Biochemist: The target is a helix-turn-helix transcriptional regulator from Bacillota.

Target sequence, possibly a single domain: MTIKKAISQRILQLCQENNITINKLSTISGITQSTLNDIVYGKSKNPTIKTIYYICFGLKIDMKDFFDSEFFQDITDND

Starting nanobody, numbered sequentially along the chain: EVQLLESGGGEVQPGGSLRLSCAASGFTLSDYIMSWYRQAPGKQREWVSTITSDGGTIYAESVKGRFTISRDNAKNTLYLQMSSLRAEDTAVYYCAKRDQNSDSDDVDLGYYWGQGTLVTVKP

Structure prediction before any mutation:
Amino acid sequence: MTIKKAISQRILQLCQENNITINKLSTISGITQSTLNDIVYGKSKNPTIKTIYYICFGLKIDMKDFFDSEFFQDITDND
Amino acid sequence: EVQLLESGGGEVQPGGSLRLSCAASGFTLSDYIMSWYRQAPGKQREWVSTITSDGGTIYAESVKGRFTISRDNAKNTLYLQMSSLRAEDTAVYYCAKRDQNSDSDDVDLGYYWGQGTLVTVKP
């Protein structure tokens, strides 16, 4: 899958595992709900490292844990 | 009006299989992120699986390798194929559509839910 799709699916997975909405993630990460929706529905460009950092901060996980997923094991760079 | 109607639940022996269906009306199912949740008696509602609008699939660790989420876009229907069923899979299973317009922090209020279908795995 593309890196964009892998990031989108990982954010969704983490939210659903933690039983939180995108609105809650927006609150705890400081990223707008509009930005998070664009990422989750695959409408935005690849999110910045800073964006991923804030998501991880809000979720109380390390950035290495964010990328510790099978979603990132077979990445193609096709926009 | 968004409507979700689950079916296919029933009683099954351990190790058995069931296929759940969720007929959707009032929206095009393939345009949205769709999920299965379940709730056992006395427990919180638990996420099971998700299919994204582009067809990506995501599973809770407890069901990974045993359950398969899919959809039939022509029938506007979401499916959950369950195999290797265990007693701990006994629950009411719900089809859920994320409400993108909700500003709720609560999953129960931030999704549209079906009425559920009961799956009982006999001891």

Structural biologist: Every structure and outcome here is a computed prediction, not an experimental measurement.

Biochemist: The first trial is R98D in the binder's CDR3. R98 lies against target I22 and hydrogen-bonds to target N37. How would this replacement change the interaction?

Structural biologist: It is predicted to weaken it greatly, and no reliable binding arrangement emerges. Aspartate probably lacks the reach for those contacts and puts a charge beside nonpolar I22.

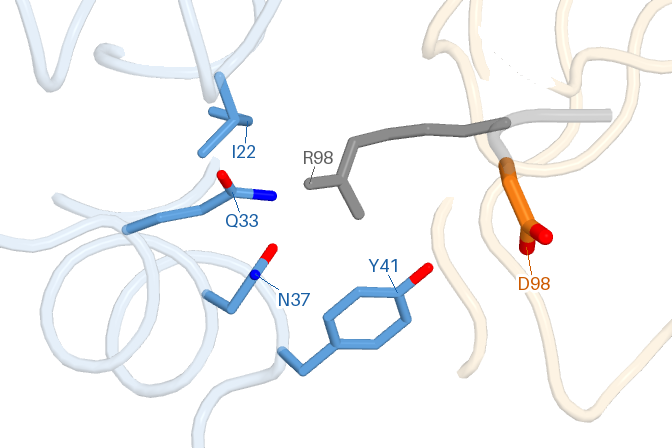
R98D overlaid on the starting pose, with the old side chain gray, the new one orange and target I22, Q33, N37 and Y41 blue. Here and below, any dashes link polar atoms that lie close in one sampled model; the text goes by what most predictions agree on, which may be fewer bonds.

Biochemist: Y59 in CDR2 only grazes target Q13. Does the Y59R variant bind more tightly than the current lead?

Structural biologist: No; predicted binding is far weaker, and the nanobody's placement becomes uncertain. That marginal contact doesn't explain the loss, though tyrosine may support the binder's own structure.

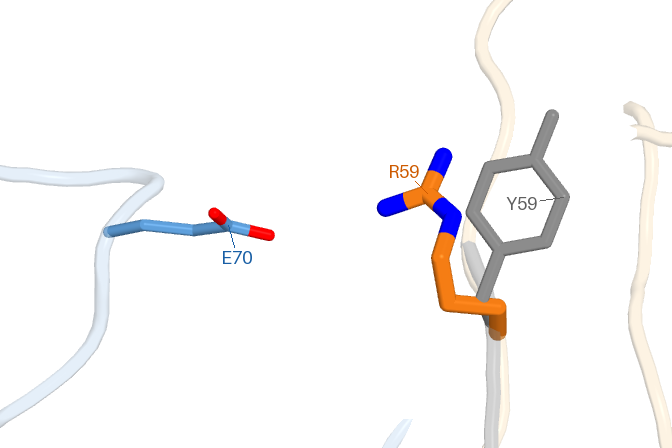
Y59R, shown with target E70.

Biochemist: D54 in CDR2 rests against target K5 and forms a salt bridge with it. After D54Y, how well does the nanobody bind?

Structural biologist: About as well as before, by prediction. Tyrosine contacts target K5, S8, Y41 and G42, hydrogen-bonding to S8 and the K5 backbone. Elsewhere, binder S53 meets Y41, and binder Q100 gains a backbone hydrogen bond with target Q33. These gains may merely offset the lost salt bridge, and D54 stays.

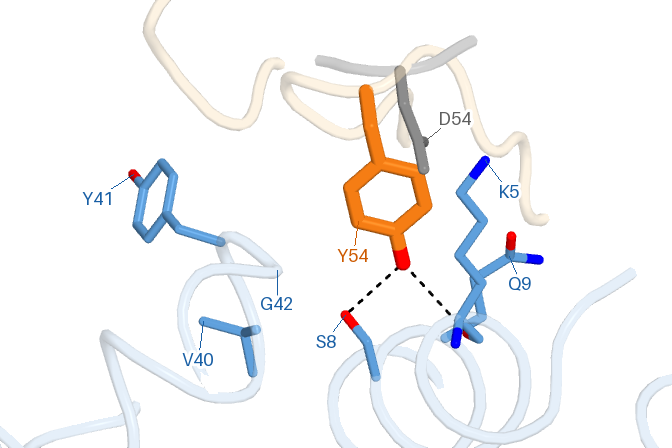
D54Y with target K5, S8, Y41 and G42.

Biochemist: L109 in CDR3 has no consistent contact with the target. Does L109D strengthen or weaken the complex?

Structural biologist: It strengthens the modelled complex and joins the current lead. Aspartate makes no lasting contact either, although binder Q100 gains a backbone hydrogen bond with target Q33. That bond also appears with D54Y without a net benefit, so the cause is unclear; an effect on loop shape is possible.

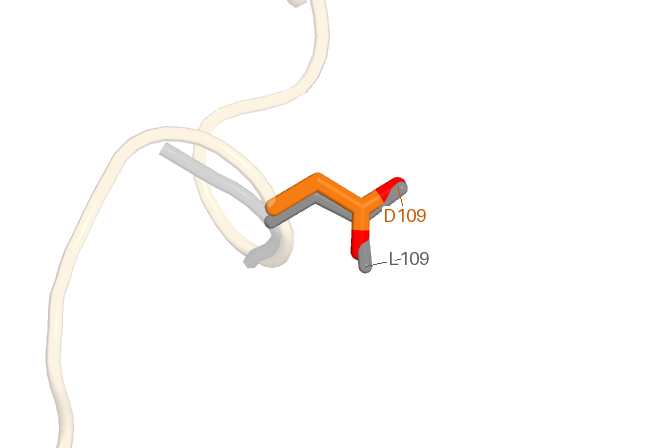
L109D, with no target residue near enough to draw.

Biochemist: In this lead, binder R98 hydrogen-bonds to target N37. Does R98M help, hurt or make no difference?

Structural biologist: It helps predicted binding and is carried forward with L109D. Methionine gives up the hydrogen bond and settles against target I22, while binder V107 loses contact with target T21. A flexible, uncharged chain likely suits this partly nonpolar patch better.

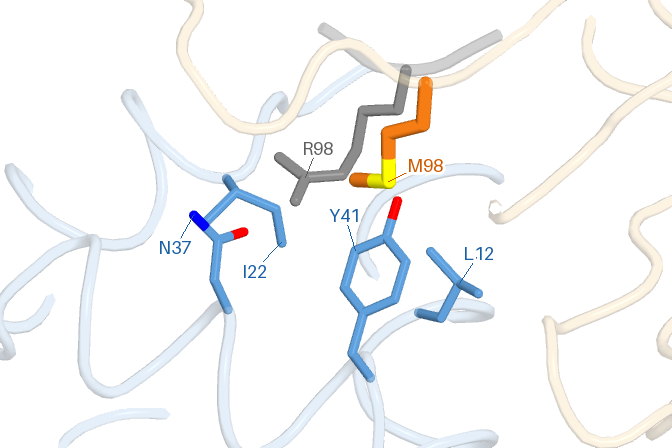
R98M among target L12, I22, N37 and Y41.

Biochemist: I33 in CDR1 sits against target L12 and Y41. How would I33F change the interaction?

Structural biologist: It would weaken it sharply in the prediction, leaving no dependable pose. Phenylalanine is also hydrophobic, so the likely problem is fitting a rigid ring where a compact, branched side chain sits.

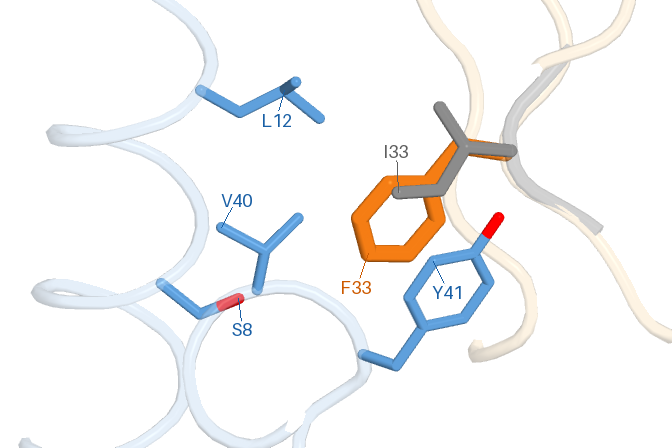
I33F overlaid on the lead's pose, with target S8, L12, V40 and Y41.

Biochemist: I58 in CDR2 nestles among target Q9, L12, Q13 and F71. Does the I58W variant bind more tightly than the current lead?

Structural biologist: No; computed binding is much weaker, with no convincing arrangement of the complex. Isoleucine appears to fill a limited space against the target's helices, which tryptophan would probably overfill.

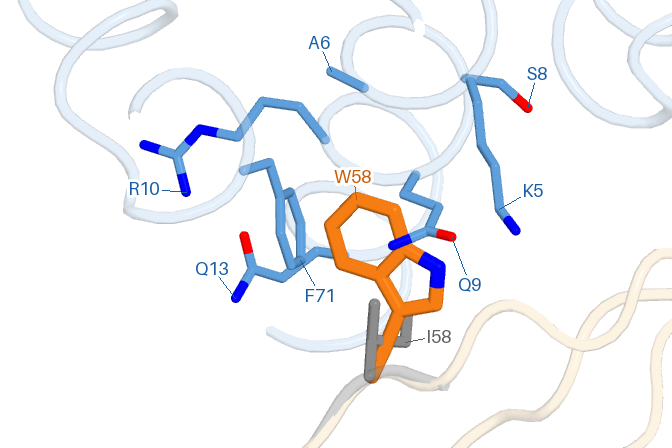
I58W overlaid on the lead's pose, with nearby target residues including Q9, Q13 and F71.

Biochemist: Return to binder I33, against target L12 and Y41. After I33L, how well does the nanobody bind?

Structural biologist: Much less well, the prediction says, and its position on the target is unresolved. Leucine matches isoleucine in size but branches farther from the backbone, suggesting that shape matters here.

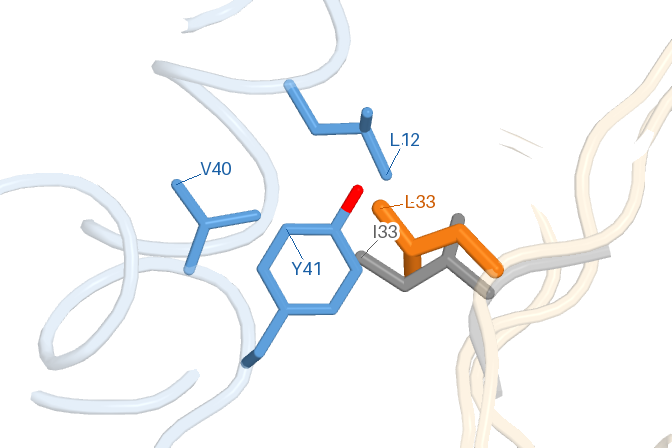
I33L beside target L12, V40 and Y41.

Biochemist: Its CDR1 neighbor Y32 just brushes target Y41. Does Y32S strengthen or weaken the complex?

Structural biologist: It is predicted to strengthen it, making the current lead Y32S+R98M+L109D. Serine has no persistent target contact, so direct interactions don't explain the gain. Removing the ring might let the neighboring loops settle more comfortably.

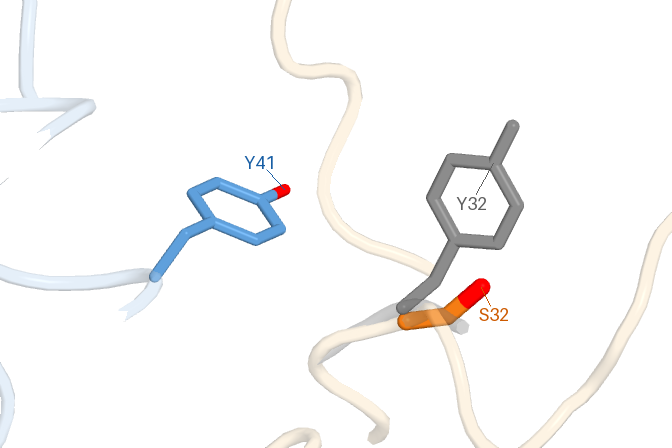
Y32S near target Y41.

Biochemist: S53 in CDR2 also skims target Y41. How do you rate S53A: helpful, harmful or neutral?

Structural biologist: Neutral in the prediction, so S53 stays. Alanine touches Y41 just as lightly, which suggests that the serine hydroxyl contributes little.

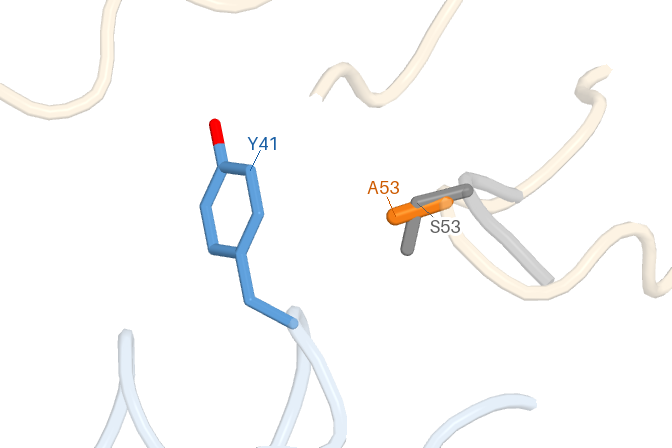
S53A near target Y41.

Biochemist: Y111 in CDR3 hydrogen-bonds to target Q16. How would Y111H change the interaction?

Structural biologist: It likely wouldn't change predicted binding, and Y111 is kept. Histidine makes no stable target contact, while binder Y37 gains a hydrogen bond to Q16. Binder W47 loses its bond to Q16 and its contact with target E17, and binder T50 no longer presses against Q16. The polar network around this glutamine seems able to rearrange at little cost.

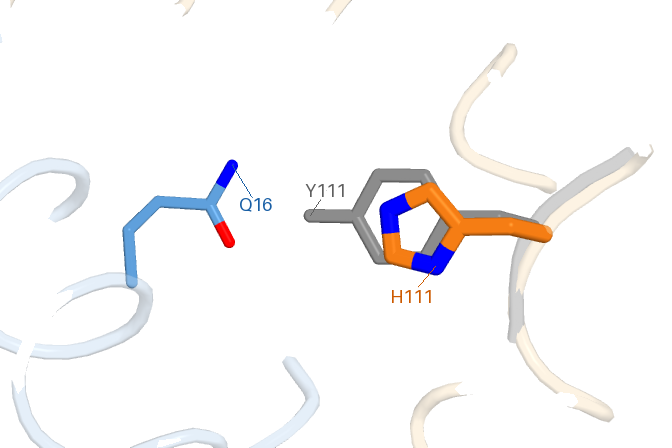
Y111H with target Q16.

Biochemist: Binder M98 now leans on target I22 and Y41. Does the M98W variant bind more tightly than the current lead?

Structural biologist: No; binding is expected to be far weaker, and there is no trustworthy pose to inspect. A patch that accepts flexible arginine or methionine probably cannot accommodate a broad, rigid indole.

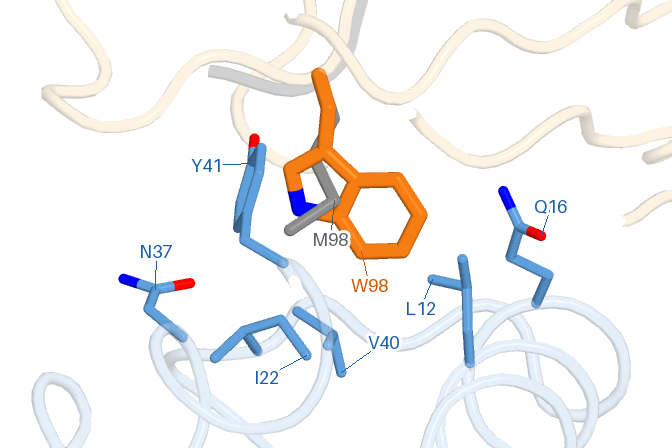
M98W overlaid on the lead's pose, with target L12, Q16, I22, N37, V40 and Y41.

Biochemist: Q100 in CDR3 lies along target N37 and Y41, with a backbone hydrogen bond to N37. After Q100M, how well does the nanobody bind?

Structural biologist: Probably about as well as before, as modelled. Methionine preserves those contacts and adds a backbone hydrogen bond with target Q33. Binder M98 also reaches target L12, while binder V107 loses target I20. The glutamine amide seems dispensable, but without a net gain the replacement is set aside.

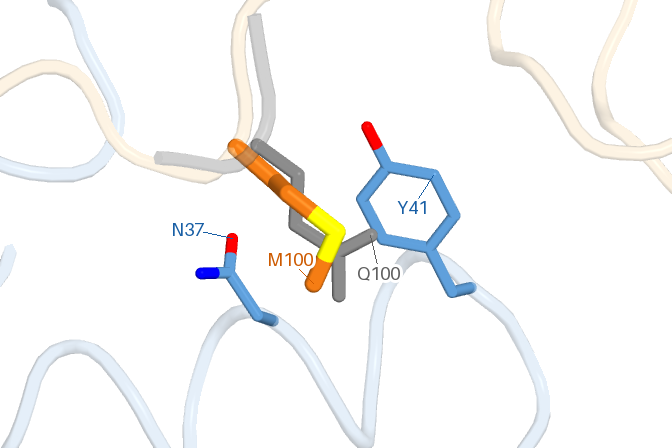
Q100M beside target N37 and Y41.

Biochemist: Starting from the same Q100 contacts with target N37 and Y41, does Q100I strengthen or weaken the complex?

Structural biologist: It does neither in the prediction, so Q100 remains. Isoleucine keeps both the packing and the backbone bond to N37. Glutamine, methionine and isoleucine may all serve because each offers enough surface while leaving the backbone in place.

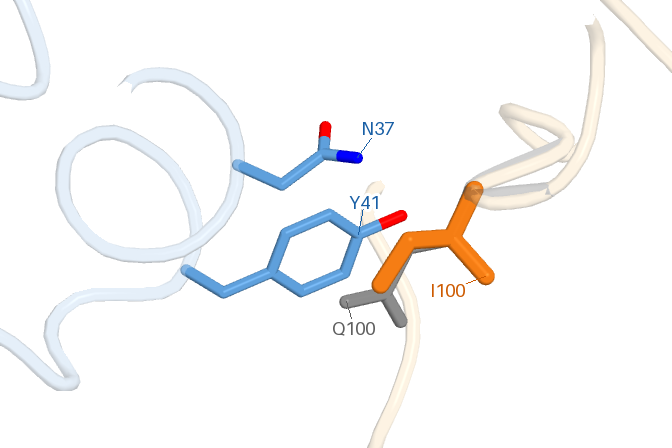
Q100I beside target N37 and Y41.

Biochemist: With Y32S now in the lead, binder I33 touches target L12, V40 and Y41. In this background, is I33L helpful, harmful or neutral?

Structural biologist: Harmful to predicted binding, though less severely than before. Leucine retains L12 and Y41 but misses V40. Binder D54 also loses its packing against target K5, and binder Y111 its hydrogen bond to target Q16. The altered branching may shift how the whole nanobody sits, and I33 stays.

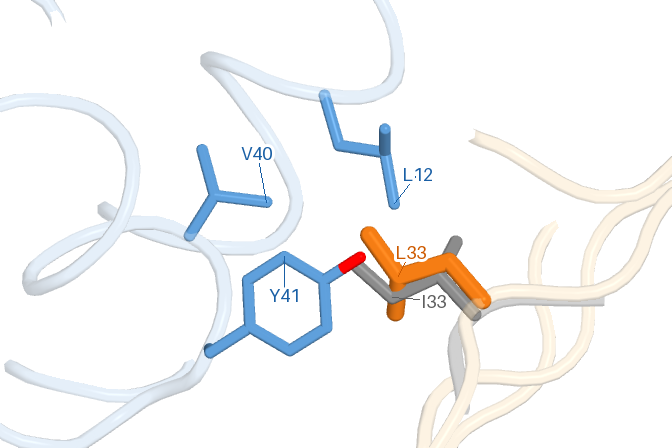
I33L with target L12, V40 and Y41.

Biochemist: V107 in CDR3 rests on the target's loop residues N19 and I20. How would V107I change the interaction?

Structural biologist: It is expected to leave it much the same, so valine is retained. Isoleucine contacts N19 but not I20, suggesting that extra bulk finds nothing useful to fill.

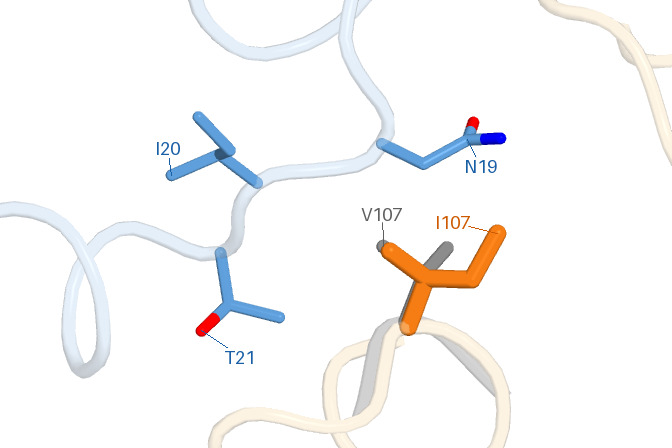
V107I near target N19, I20 and T21.

Biochemist: Binder M98 contacts target I22 and Y41. Does the M98L variant bind more tightly than the current lead?

Structural biologist: No, predicted binding is essentially unchanged, and M98 stays. Leucine keeps Y41 but loses I22; packing also lapses between binder T50 and target Q16, and between binder V107 and target I20. A medium-sized nonpolar side chain seems to matter more than the I22 contact itself.

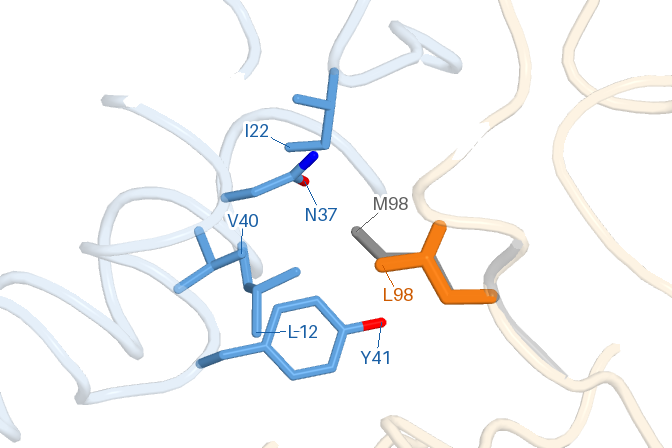
M98L among target L12, I22, N37, V40 and Y41.

Biochemist: Which design is best overall?

Structural biologist: Y32S+R98M+L109D, which is predicted to bind far better than the starting nanobody and has a confidently modelled interface.

Its sequence: EVQLLESGGGEVQPGGSLRLSCAASGFTLSDSIMSWYRQAPGKQREWVSTITSDGGTIYAESVKGRFTISRDNAKNTLYLQMSSLRAEDTAVYYCAKMDQNSDSDDVDDGYYWGQGTLVTVKP

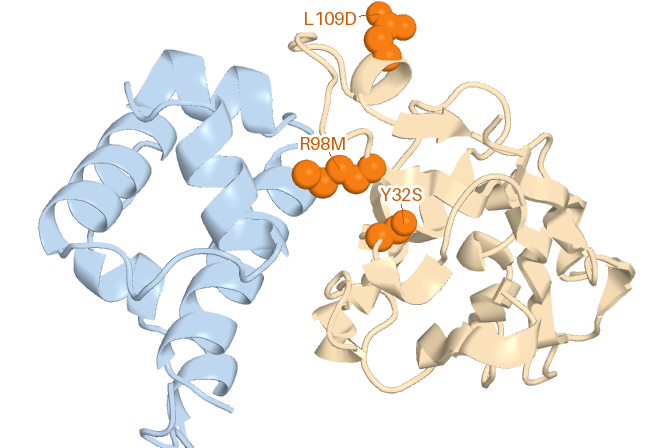
The whole final complex, with the target pale blue, the binder pale orange and the side chains of Y32S+R98M+L109D as orange spheres.

Biochemist: What does this target want from a binder?

Structural biologist: The predictions favor closely fitted nonpolar side chains over target L12, I22, V40, Y41 and F71. In the binder, that means isoleucine at 33 and 58, and methionine or leucine at 98.

Polar contacts surround that core. Binder S35, W47, T50 and Y111 hydrogen-bond to target Q16, while binder D54 and K64 form salt bridges with target K5 and E70, respectively. Of these positions, only 54 and 111 are varied, and each tolerates its replacement. CDR3 residues 100 and 102 to 104 add backbone hydrogen bonds with target N37, Q33, N23 and T21, and there is some freedom of side chain at binder 100 and 107.

The predictions also favor serine at binder 32 and aspartate at 109, although neither holds the target directly. They argue against large aromatic rings at 33, 58 and 98, leucine at 33, aspartate at 98 and arginine in place of Y59.